How does an antibody grip a surface where acids, arginines and aromatic rings sit side by side? That is the problem posed by this patch of helices and loops on the core-binding domain of the tyrosine recombinase XerC from Staphylococcus aureus. Every structure and binding effect described here is a computed prediction, not a measurement.

The target is: MNHIQDAFLNTLKVERNFSEHTLKSYQDDLIQFNQFLEQEHLELNTFEYRDARNYLSYLYSNHLKRTSVSRKISTLRTFYEYWM

Our starting antibody Fv is: VH: QVQLVQSGAEVKKPGASVKVSCKASGYTFTTNGMHWVRQAPGQGLEWMGYIRPYYGTTKYHQNFKDRVTMTRDTSISTAYMELSRLRSDDTAVYYCARYSGPTPDGSFFHYWGQGTTVTVSS VL: DIVMSQSPSSLSASVGDRVTITCKSSQSLYDYFFGGNNLAWYQQKPGKSPKLLIYWASNLQSGVPDRFSGSGSGTDFTLTISSLQPEDFATYYCQQDTDTVTFGQGTKLEIK

Co-folded model of the target and the binder:
Amino acid sequence: MNHIQDAFLNTLKVERNFSEHTLKSYQDDLIQFNQFLEQEHLELNTFEYRDARNYLSYLYSNHLKRTSVSRKISTLRTFYEYWM
Amino acid sequence: QVQLVQSGAEVKKPGASVKVSCKASGYTFTTNGMHWVRQAPGQGLEWMGYIRPYYGTTKYHQNFKDRVTMTRDTSISTAYMELSRLRSDDTAVYYCARYSGPTPDGSFFHYWGQGTTVTVSS
Amino acid sequence: DIVMSQSPSSLSASVGDRVTITCKSSQSLYDYFFGGNNLAWYQQKPGKSPKLLIYWASNLQSGVPDRFSGSGSGTDFTLTISSLQPEDFATYYCQQDTDTVTFGQGTKLEIK
Repeated sequence: MNHIQDAFLNTLKVERNFSEHTLKSYQDDLIQFNQFLEQEHLELNTFEYRDARNYLSYLYSNHLKRTSVSRKISTLRTFYEYWM
Repeated sequence: QVQLVQSGAEVKKPGASVKVSCKASGYTFTTNGMHWVRQAPGQGLEWMGYIRPYYGTTKYHQNFKDRVTMTRDTSISTAYMELSRLRSDDTAVYYCARYSGPTPDGSFFHYWGQGTTVTVSS
Repeated sequence: DIVMSQSPSSLSASVGDRVTITCKSSQSLYDYFFGGNNLAWYQQKPGKSPKLLIYWASNLQSGVPDRFSGSGSGTDFTLTISSLQPEDFATYYCQQDTDTVTFGQGTKLEIK
């Protein structure tokens, strides 16, 4: 887990009082994203708009339900908003 | 310090080819897309395409797809753009630019090469 | 390609003036994945590479004077220089990066 991602999760815990169950869900989403980044030889700061479409395709090809994909995208959007 | 240093000016005749180099330093070359943008005299900026250095994956703008080839040599952190069957309206300054995702350091095209002037005349 | 239209094509202004340049895209630039507008502004001086001023429509790039600001969303965007300085003589470009990359045609700013 990248140190910026750890700081993000800690911010959710401390400032938004997210439950451990909810934080675990966000953490799992970030871990899955990191696996994709590693597979594609990308970093958090070199991820491009066009890579987002590839990640969506990756998630759908793994037979994830639409609600699971939507939640995972929401986690990543929240993370990038925090980082920016 | 991210730095992009391009090859020197070129004078070519119509029908020839030109290959412009862009040597990168100050970051891990293989993790960022390298884009090419040209600017004809007195004109605006025109995007030509990109290469992703790790696998060498490319995408070319439709206007150039038949004549442009983008390559790289990861051992020397250098990207190349080759434009073939040159004509007089290919006279322009050619830039390489490193793409970045959204970060506090910069996004889109924060880092550009100095430009390479290519003149095509008979 | 998404068409980027800048206005005006050129303008002249005096040191100290407030200057606005507009950019309109043929499609919305809102990026649902990143939660922002995929729009940048560049300054280019004669013989030099473009310099990034504003990214994500409103974020000031590090090292850029705070007299520069960006605003807008969707299809309509504005670059503002709050108090024009002599070194601001340049051409300004907007740029989108949703799939392909396109630039506005440029706005040439001349200082009286």

Numbering runs sequentially along each chain. Antibody residues are marked heavy-chain or light-chain; all others are the target's.

We begin with heavy-chain p.Thr31Gln. The threonine rests against target Glu43 and hydrogen-bonds to Thr46 through its backbone. The modelled interface holds level, so we keep the starting design. Glutamine adds a hydrogen bond to Glu43, perhaps offset by lost packing around Glu48.

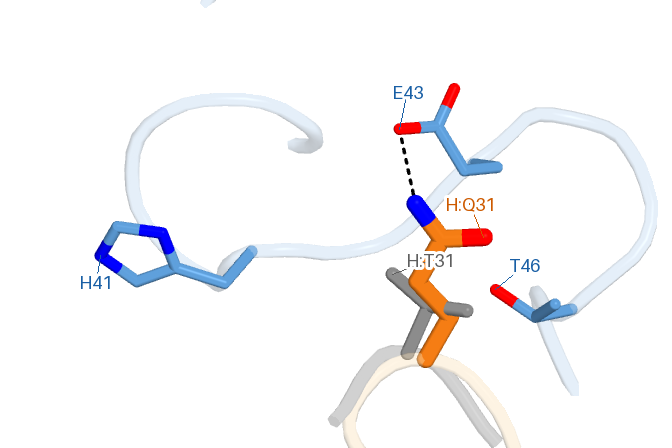
Heavy-chain p.Thr31Gln, with the old side chain gray, the new one orange, and target His41, Glu43 and Thr46 blue. Dashes in these pictures mark polar contacts in a single prediction; the discussion ignores those that don't recur across predictions.

Next comes heavy-chain p.Gly33Ala + light-chain p.Thr98Ser. The glycine grazes Glu48, and the threonine lies against Tyr49. This is a poorer predicted binder. It cannot be placed reliably on the target, so contacts offer no explanation.

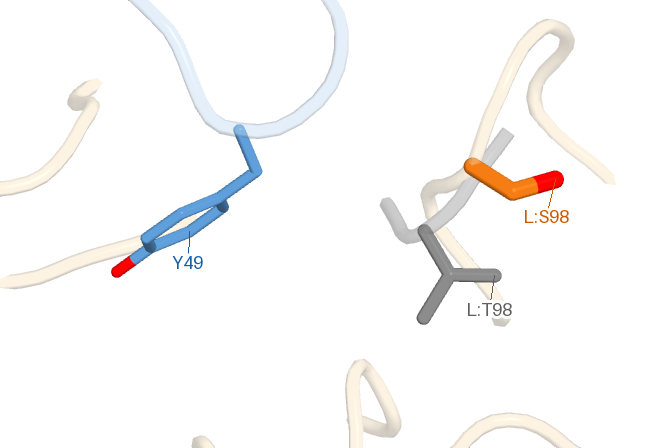
Light-chain p.Thr98Ser beside target Tyr49.

Now take heavy-chain p.Tyr50Glu + light-chain p.Gly35Arg. The tyrosine leans on Arg50, while the glycine brushes Arg77 and Glu81. By the model, binding becomes less likely. The charges look complementary on paper, but without a dependable structure we cannot blame either edit.

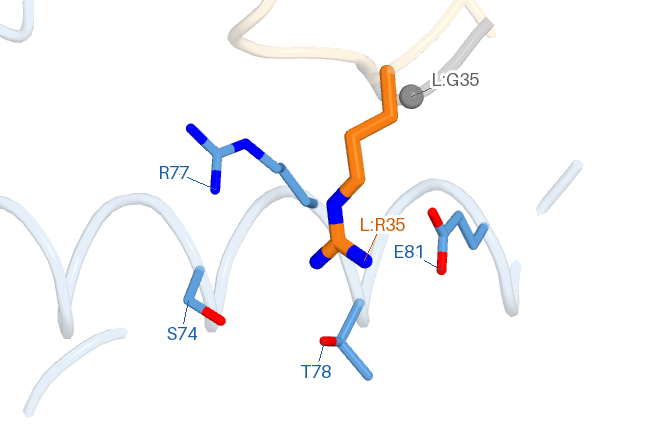
Light-chain p.Gly35Arg near target Arg77 and Glu81.

Heavy-chain p.Tyr54His + light-chain p.Phe34Tyr replaces a tyrosine hydrogen-bonded to His41 and a phenylalanine nestled among Phe47, Glu48, Tyr49 and Tyr80. Predicted binding is about the same, and we keep neither edit. The antibody shifts: histidine meets Thr46, and the new tyrosine's backbone bonds to Tyr49 and Arg77, apparently an even trade.

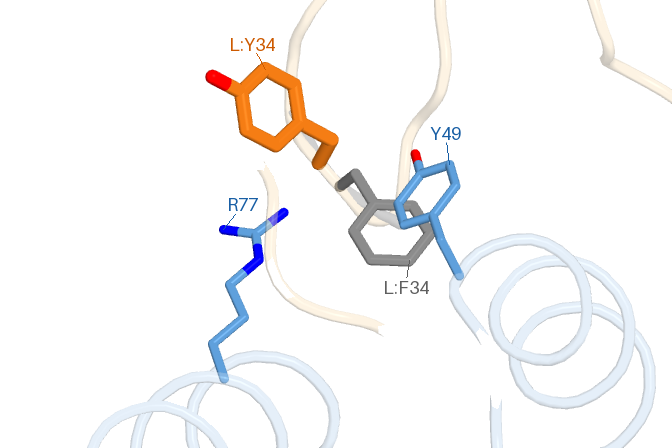
Light-chain p.Phe34Tyr with target Tyr49 and Arg77, the old binder overlaid on the new pose.

The next step is heavy-chain p.Thr31Ser + p.Met34Ile + p.Ser100Gly. The threonine contacts Glu43 and Thr46, the methionine has no lasting target partner, and the serine skims Asn45. The modelled interface is essentially no better or worse, so the starting design stays. In a shifted pose, heavy-chain Gly33 gains a backbone hydrogen bond to Glu48 while heavy-chain Arg52 loses its salt bridge there, changes that may cancel.

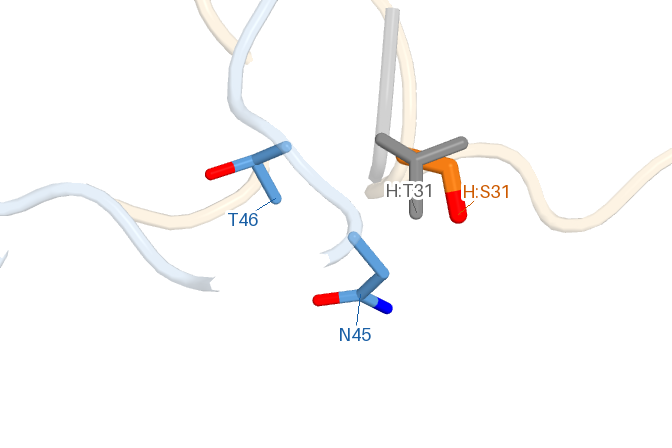
Heavy-chain p.Thr31Ser with target Asn45 and Thr46, the old binder overlaid on the new pose.

Consider heavy-chain p.Tyr55His + p.Ser100Thr. The tyrosine packs against and hydrogen-bonds to His41; the serine just reaches Asn45. The modelled interface improves, making this the best design so far. Histidine still lies against His41, threonine remains marginal, and heavy-chain His35 gains a hydrogen bond to Glu48. The benefit may be indirect, and we cannot assign it to either edit.

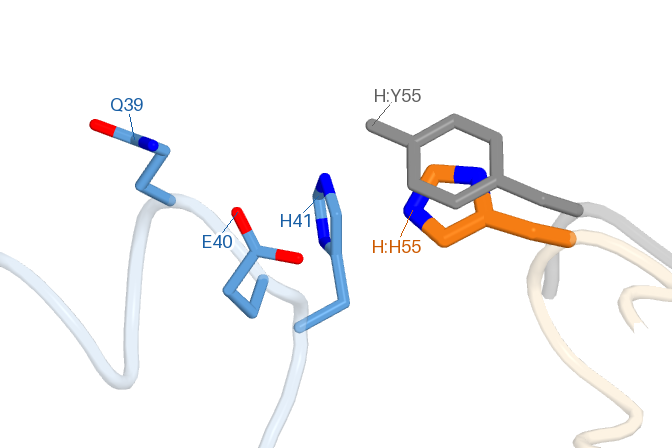
Heavy-chain p.Tyr55His beside target Gln39, Glu40 and His41.

On that base we try heavy-chain p.Thr31Ser + light-chain p.Val101Thr. The threonine meets Glu43 and Thr46, and the valine grazes Arg50. We get a poorer predicted binder. Serine hydrogen-bonds to Glu43, but the new threonine finds no steady partner. Light-chain Asp97 loses its salt bridge to Arg50 and sits near Glu48, a plausible electrostatic penalty.

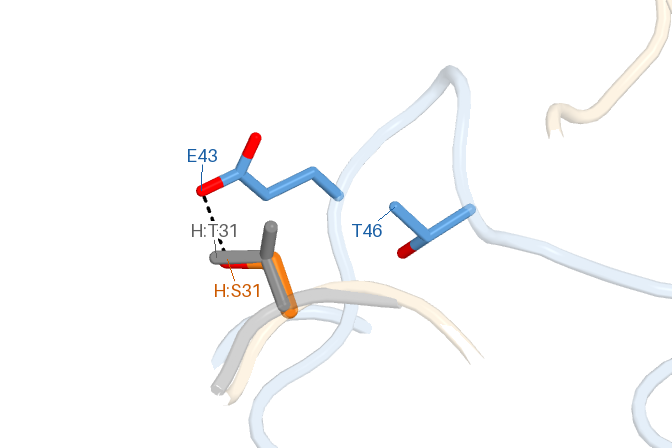
Heavy-chain p.Thr31Ser beside target Glu43 and Thr46.

Now comes heavy-chain p.Thr31Ser + light-chain p.Tyr30Asp + light-chain p.Val101Thr, repeating that pair and also replacing a tyrosine that only brushes Arg77. By the model, this design is far more likely to bind, and all three edits go forward. Aspartate forms a salt bridge with Arg77, serine retains the backbone bond to Thr46, and threonine hydrogen-bonds to Arg50. The backbone of light-chain Asp31 also engages Arg77.

Only light-chain p.Tyr30Asp separates this step from the previous one, so in this setting it earns the credit. A compact carboxylate probably suits the positive arginine better than a loosely touching ring.

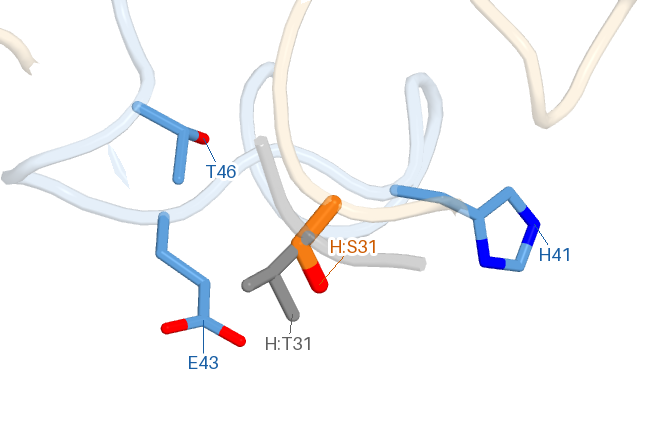
Heavy-chain p.Thr31Ser with target His41, Glu43 and Thr46.

Heavy-chain p.Thr103Ser removes a methyl group from a residue touching Asn45 and Trp83. The modelled interface improves slightly, and this becomes the best design so far. Serine keeps only the Trp83 packing, so the contacts do not explain the small gain.

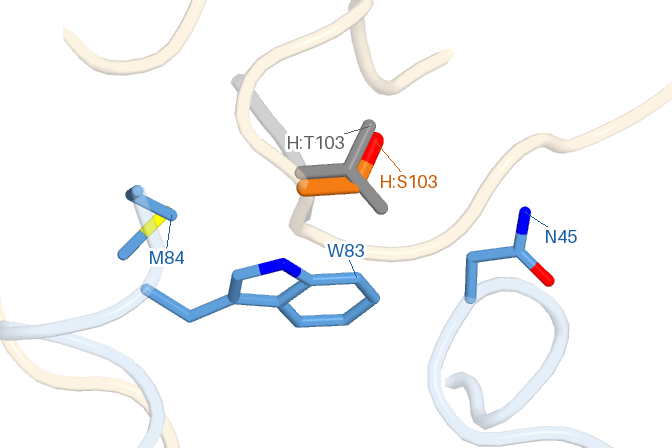
Heavy-chain p.Thr103Ser among target Asn45, Trp83 and Met84.

Next is heavy-chain p.Thr30Ser + heavy-chain p.Asn32Leu + light-chain p.Asp99Gln. The threonine skims His41 and the asparagine rests on Thr46. The aspartate makes a backbone hydrogen bond to Arg50 and a salt bridge with Arg53. The result is a far poorer predicted binder. The pose moves, leaving serine and leucine with glancing contacts. Glutamine preserves the backbone bond but not the salt bridge, which may be part of the cost.

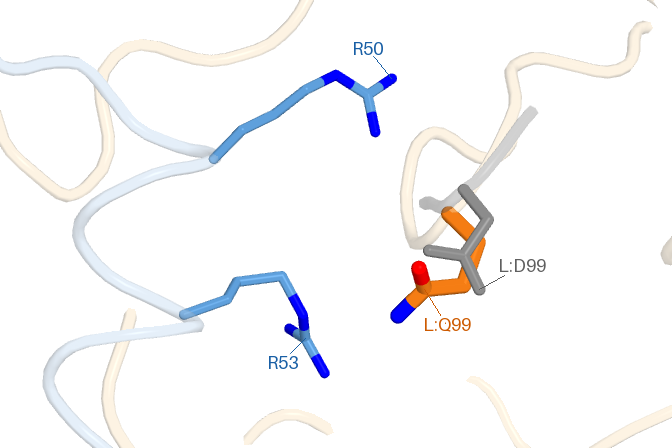
Light-chain p.Asp99Gln with target Arg50 and Arg53, the old binder overlaid on the new pose.

Heavy-chain p.Ser103Thr + light-chain p.Asp99Gly changes the serine against Trp83 and that same aspartate at Arg50 and Arg53. The modelled interface deteriorates. Threonine regains Asn45, while glycine keeps only the backbone bond to Arg50. Since threonine alone is just slightly behind serine, the missing salt bridge probably contributes.

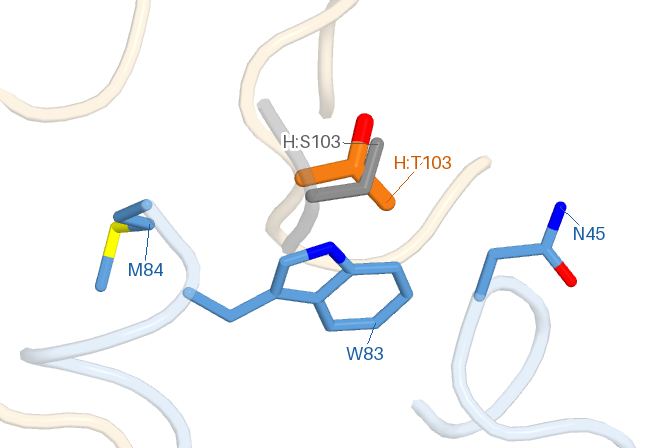
Heavy-chain p.Ser103Thr among target Asn45, Trp83 and Met84.

We turn to heavy-chain p.His55Phe + heavy-chain p.Tyr99Phe + light-chain p.Thr101Val. In the best design so far, the histidine hydrogen-bonds to the Glu40 backbone, the tyrosine lies against Glu48, and the threonine now only grazes Arg50. Binding is far less likely, by the model. The new rings pack against Glu40 and His41, and against Glu48 and Tyr49, respectively; valine stays peripheral. Added packing seemingly cannot repay the lost polar contacts, including the Arg77 salt bridge.

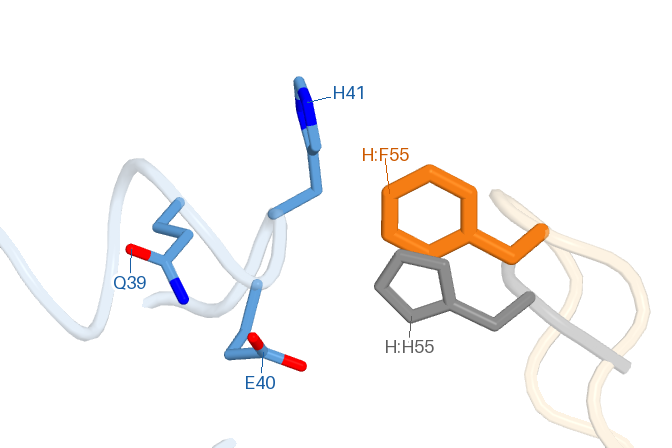
Heavy-chain p.His55Phe beside target Gln39, Glu40 and His41.

Heavy-chain p.Asn32Ser + light-chain p.Asp99Ser shortens the asparagine on Thr46 and the aspartate at Arg50 and Arg53. The modelled interface deteriorates sharply. Both serines scarcely reach the target, and the salt bridges to Arg53 and Arg77 disappear, a likely source of the damage.

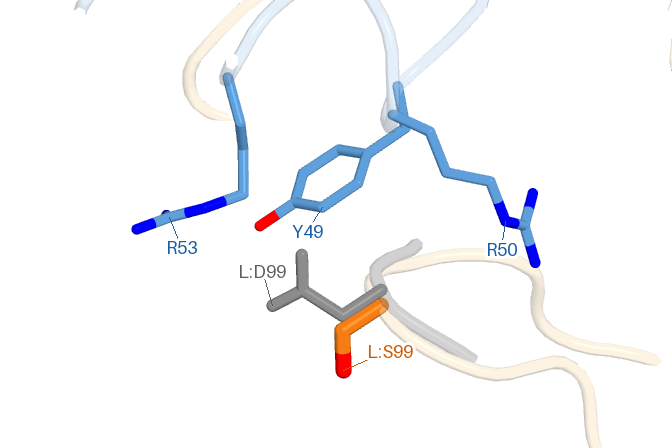
Light-chain p.Asp99Ser near target Tyr49, Arg50 and Arg53.

Light-chain p.Tyr32Asp + p.Phe34Tyr alters the tyrosine against Ile73 and the phenylalanine among Phe47, Glu48, Tyr49 and Tyr80. This gives a much poorer predicted binder. The new tyrosine keeps that packing and adds hydrogen bonds to the target backbone, but aspartate hardly touches Ile73 or Arg77. Because light-chain p.Phe34Tyr is tolerated in an earlier pairing, suspicion falls on swapping a ring for a charge beside nonpolar Ile73.

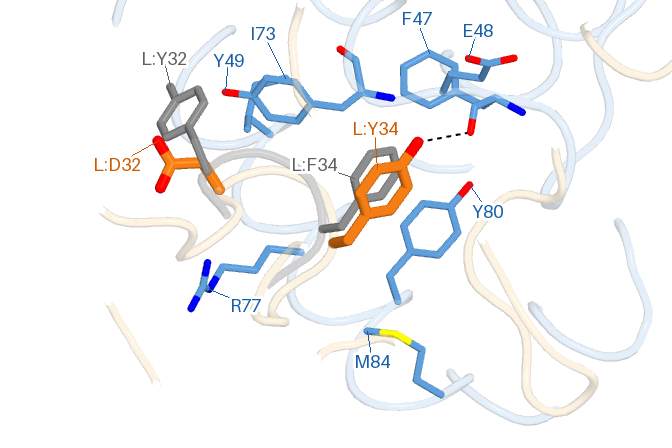
Light-chain p.Tyr32Asp + p.Phe34Tyr with target Phe47, Tyr49, Ile73, Arg77 and Tyr80.

Now consider heavy-chain p.Tyr54Thr + light-chain p.Asp31Val. The tyrosine packs against and hydrogen-bonds to His41; the aspartate touches Tyr49 and bonds to Arg77 through its backbone. The model makes this design much less likely to bind. Threonine nearly loses His41, valine keeps only Tyr49, and the neighbouring Arg77 salt bridge breaks. Either edit could be responsible.

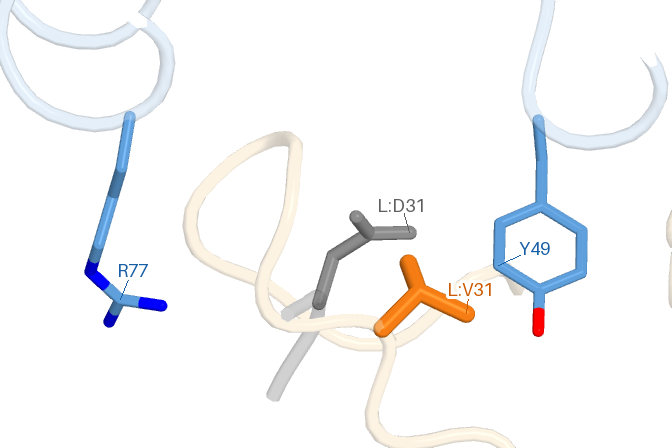
Light-chain p.Asp31Val beside target Tyr49 and Arg77.

Heavy-chain p.Pro104Tyr replaces a proline resting on Trp83. The modelled interface deteriorates. Tyrosine retains the packing and adds a backbone-to-backbone hydrogen bond with Trp83, so contacts do not explain the result. Perhaps proline's rigidity helps shape the loop.

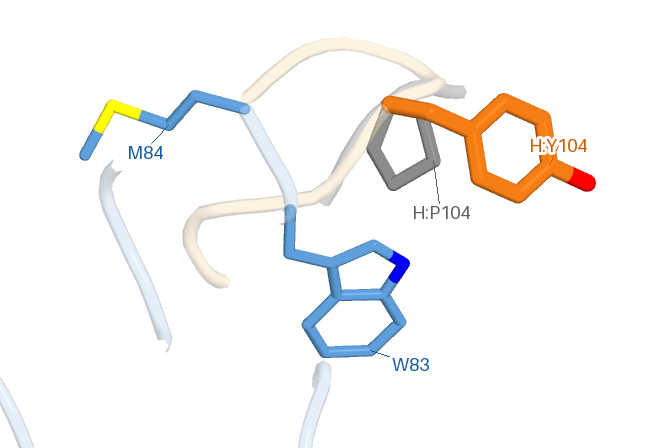
Heavy-chain p.Pro104Tyr beside target Trp83 and Met84.

The best design overall carries heavy-chain p.Thr31Ser + p.Tyr55His + p.Ser100Thr + p.Thr103Ser and light-chain p.Tyr30Asp + p.Val101Thr. It is a far better predicted binder than the start, with a confidently modelled interface.

Its sequence is: VH: QVQLVQSGAEVKKPGASVKVSCKASGYTFTSNGMHWVRQAPGQGLEWMGYIRPYHGTTKYHQNFKDRVTMTRDTSISTAYMELSRLRSDDTAVYYCARYTGPSPDGSFFHYWGQGTTVTVSS VL: DIVMSQSPSSLSASVGDRVTITCKSSQSLDDYFFGGNNLAWYQQKPGKSPKLLIYWASNLQSGVPDRFSGSGSGTDFTLTISSLQPEDFATYYCQQDTDTTTFGQGTKLEIK

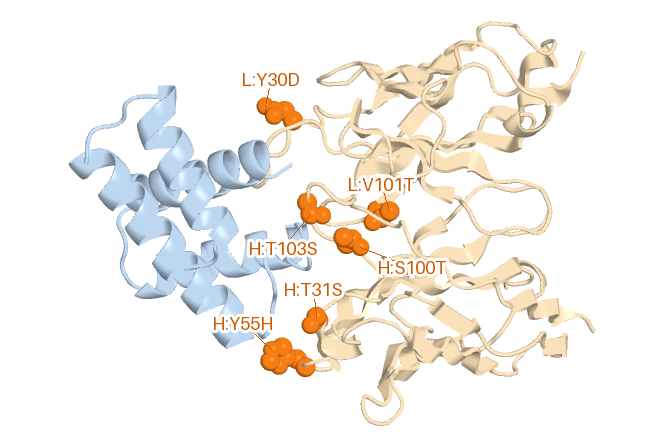
The final complex, with the target pale blue, the binder pale orange, and side chains that differ from the start as orange spheres.

So what does this target want? The predictions favor well-placed acids facing its arginines: most clearly light-chain Asp30 at Arg77, with less direct support for light-chain Asp97 at Arg50 and light-chain Asp99 at Arg53. Between them, they favor aromatic rings at light-chain positions 32 to 34, covering Ile73, Tyr49 and Tyr80.

The other chain supplies polar partners in the model: heavy-chain Arg52 for Glu48 and Asp51, heavy-chain His35 for Glu48, heavy-chain Tyr54 for His41, and heavy-chain His55 for the Glu40 backbone. Against Trp83, the predictions favor compact heavy-chain Pro104 and, narrowly, heavy-chain Ser103.

They discourage removing the acid facing Arg53, putting a charge beside Ile73, or trading polar contacts for nonpolar bulk, though each of these warnings rests on combined edits.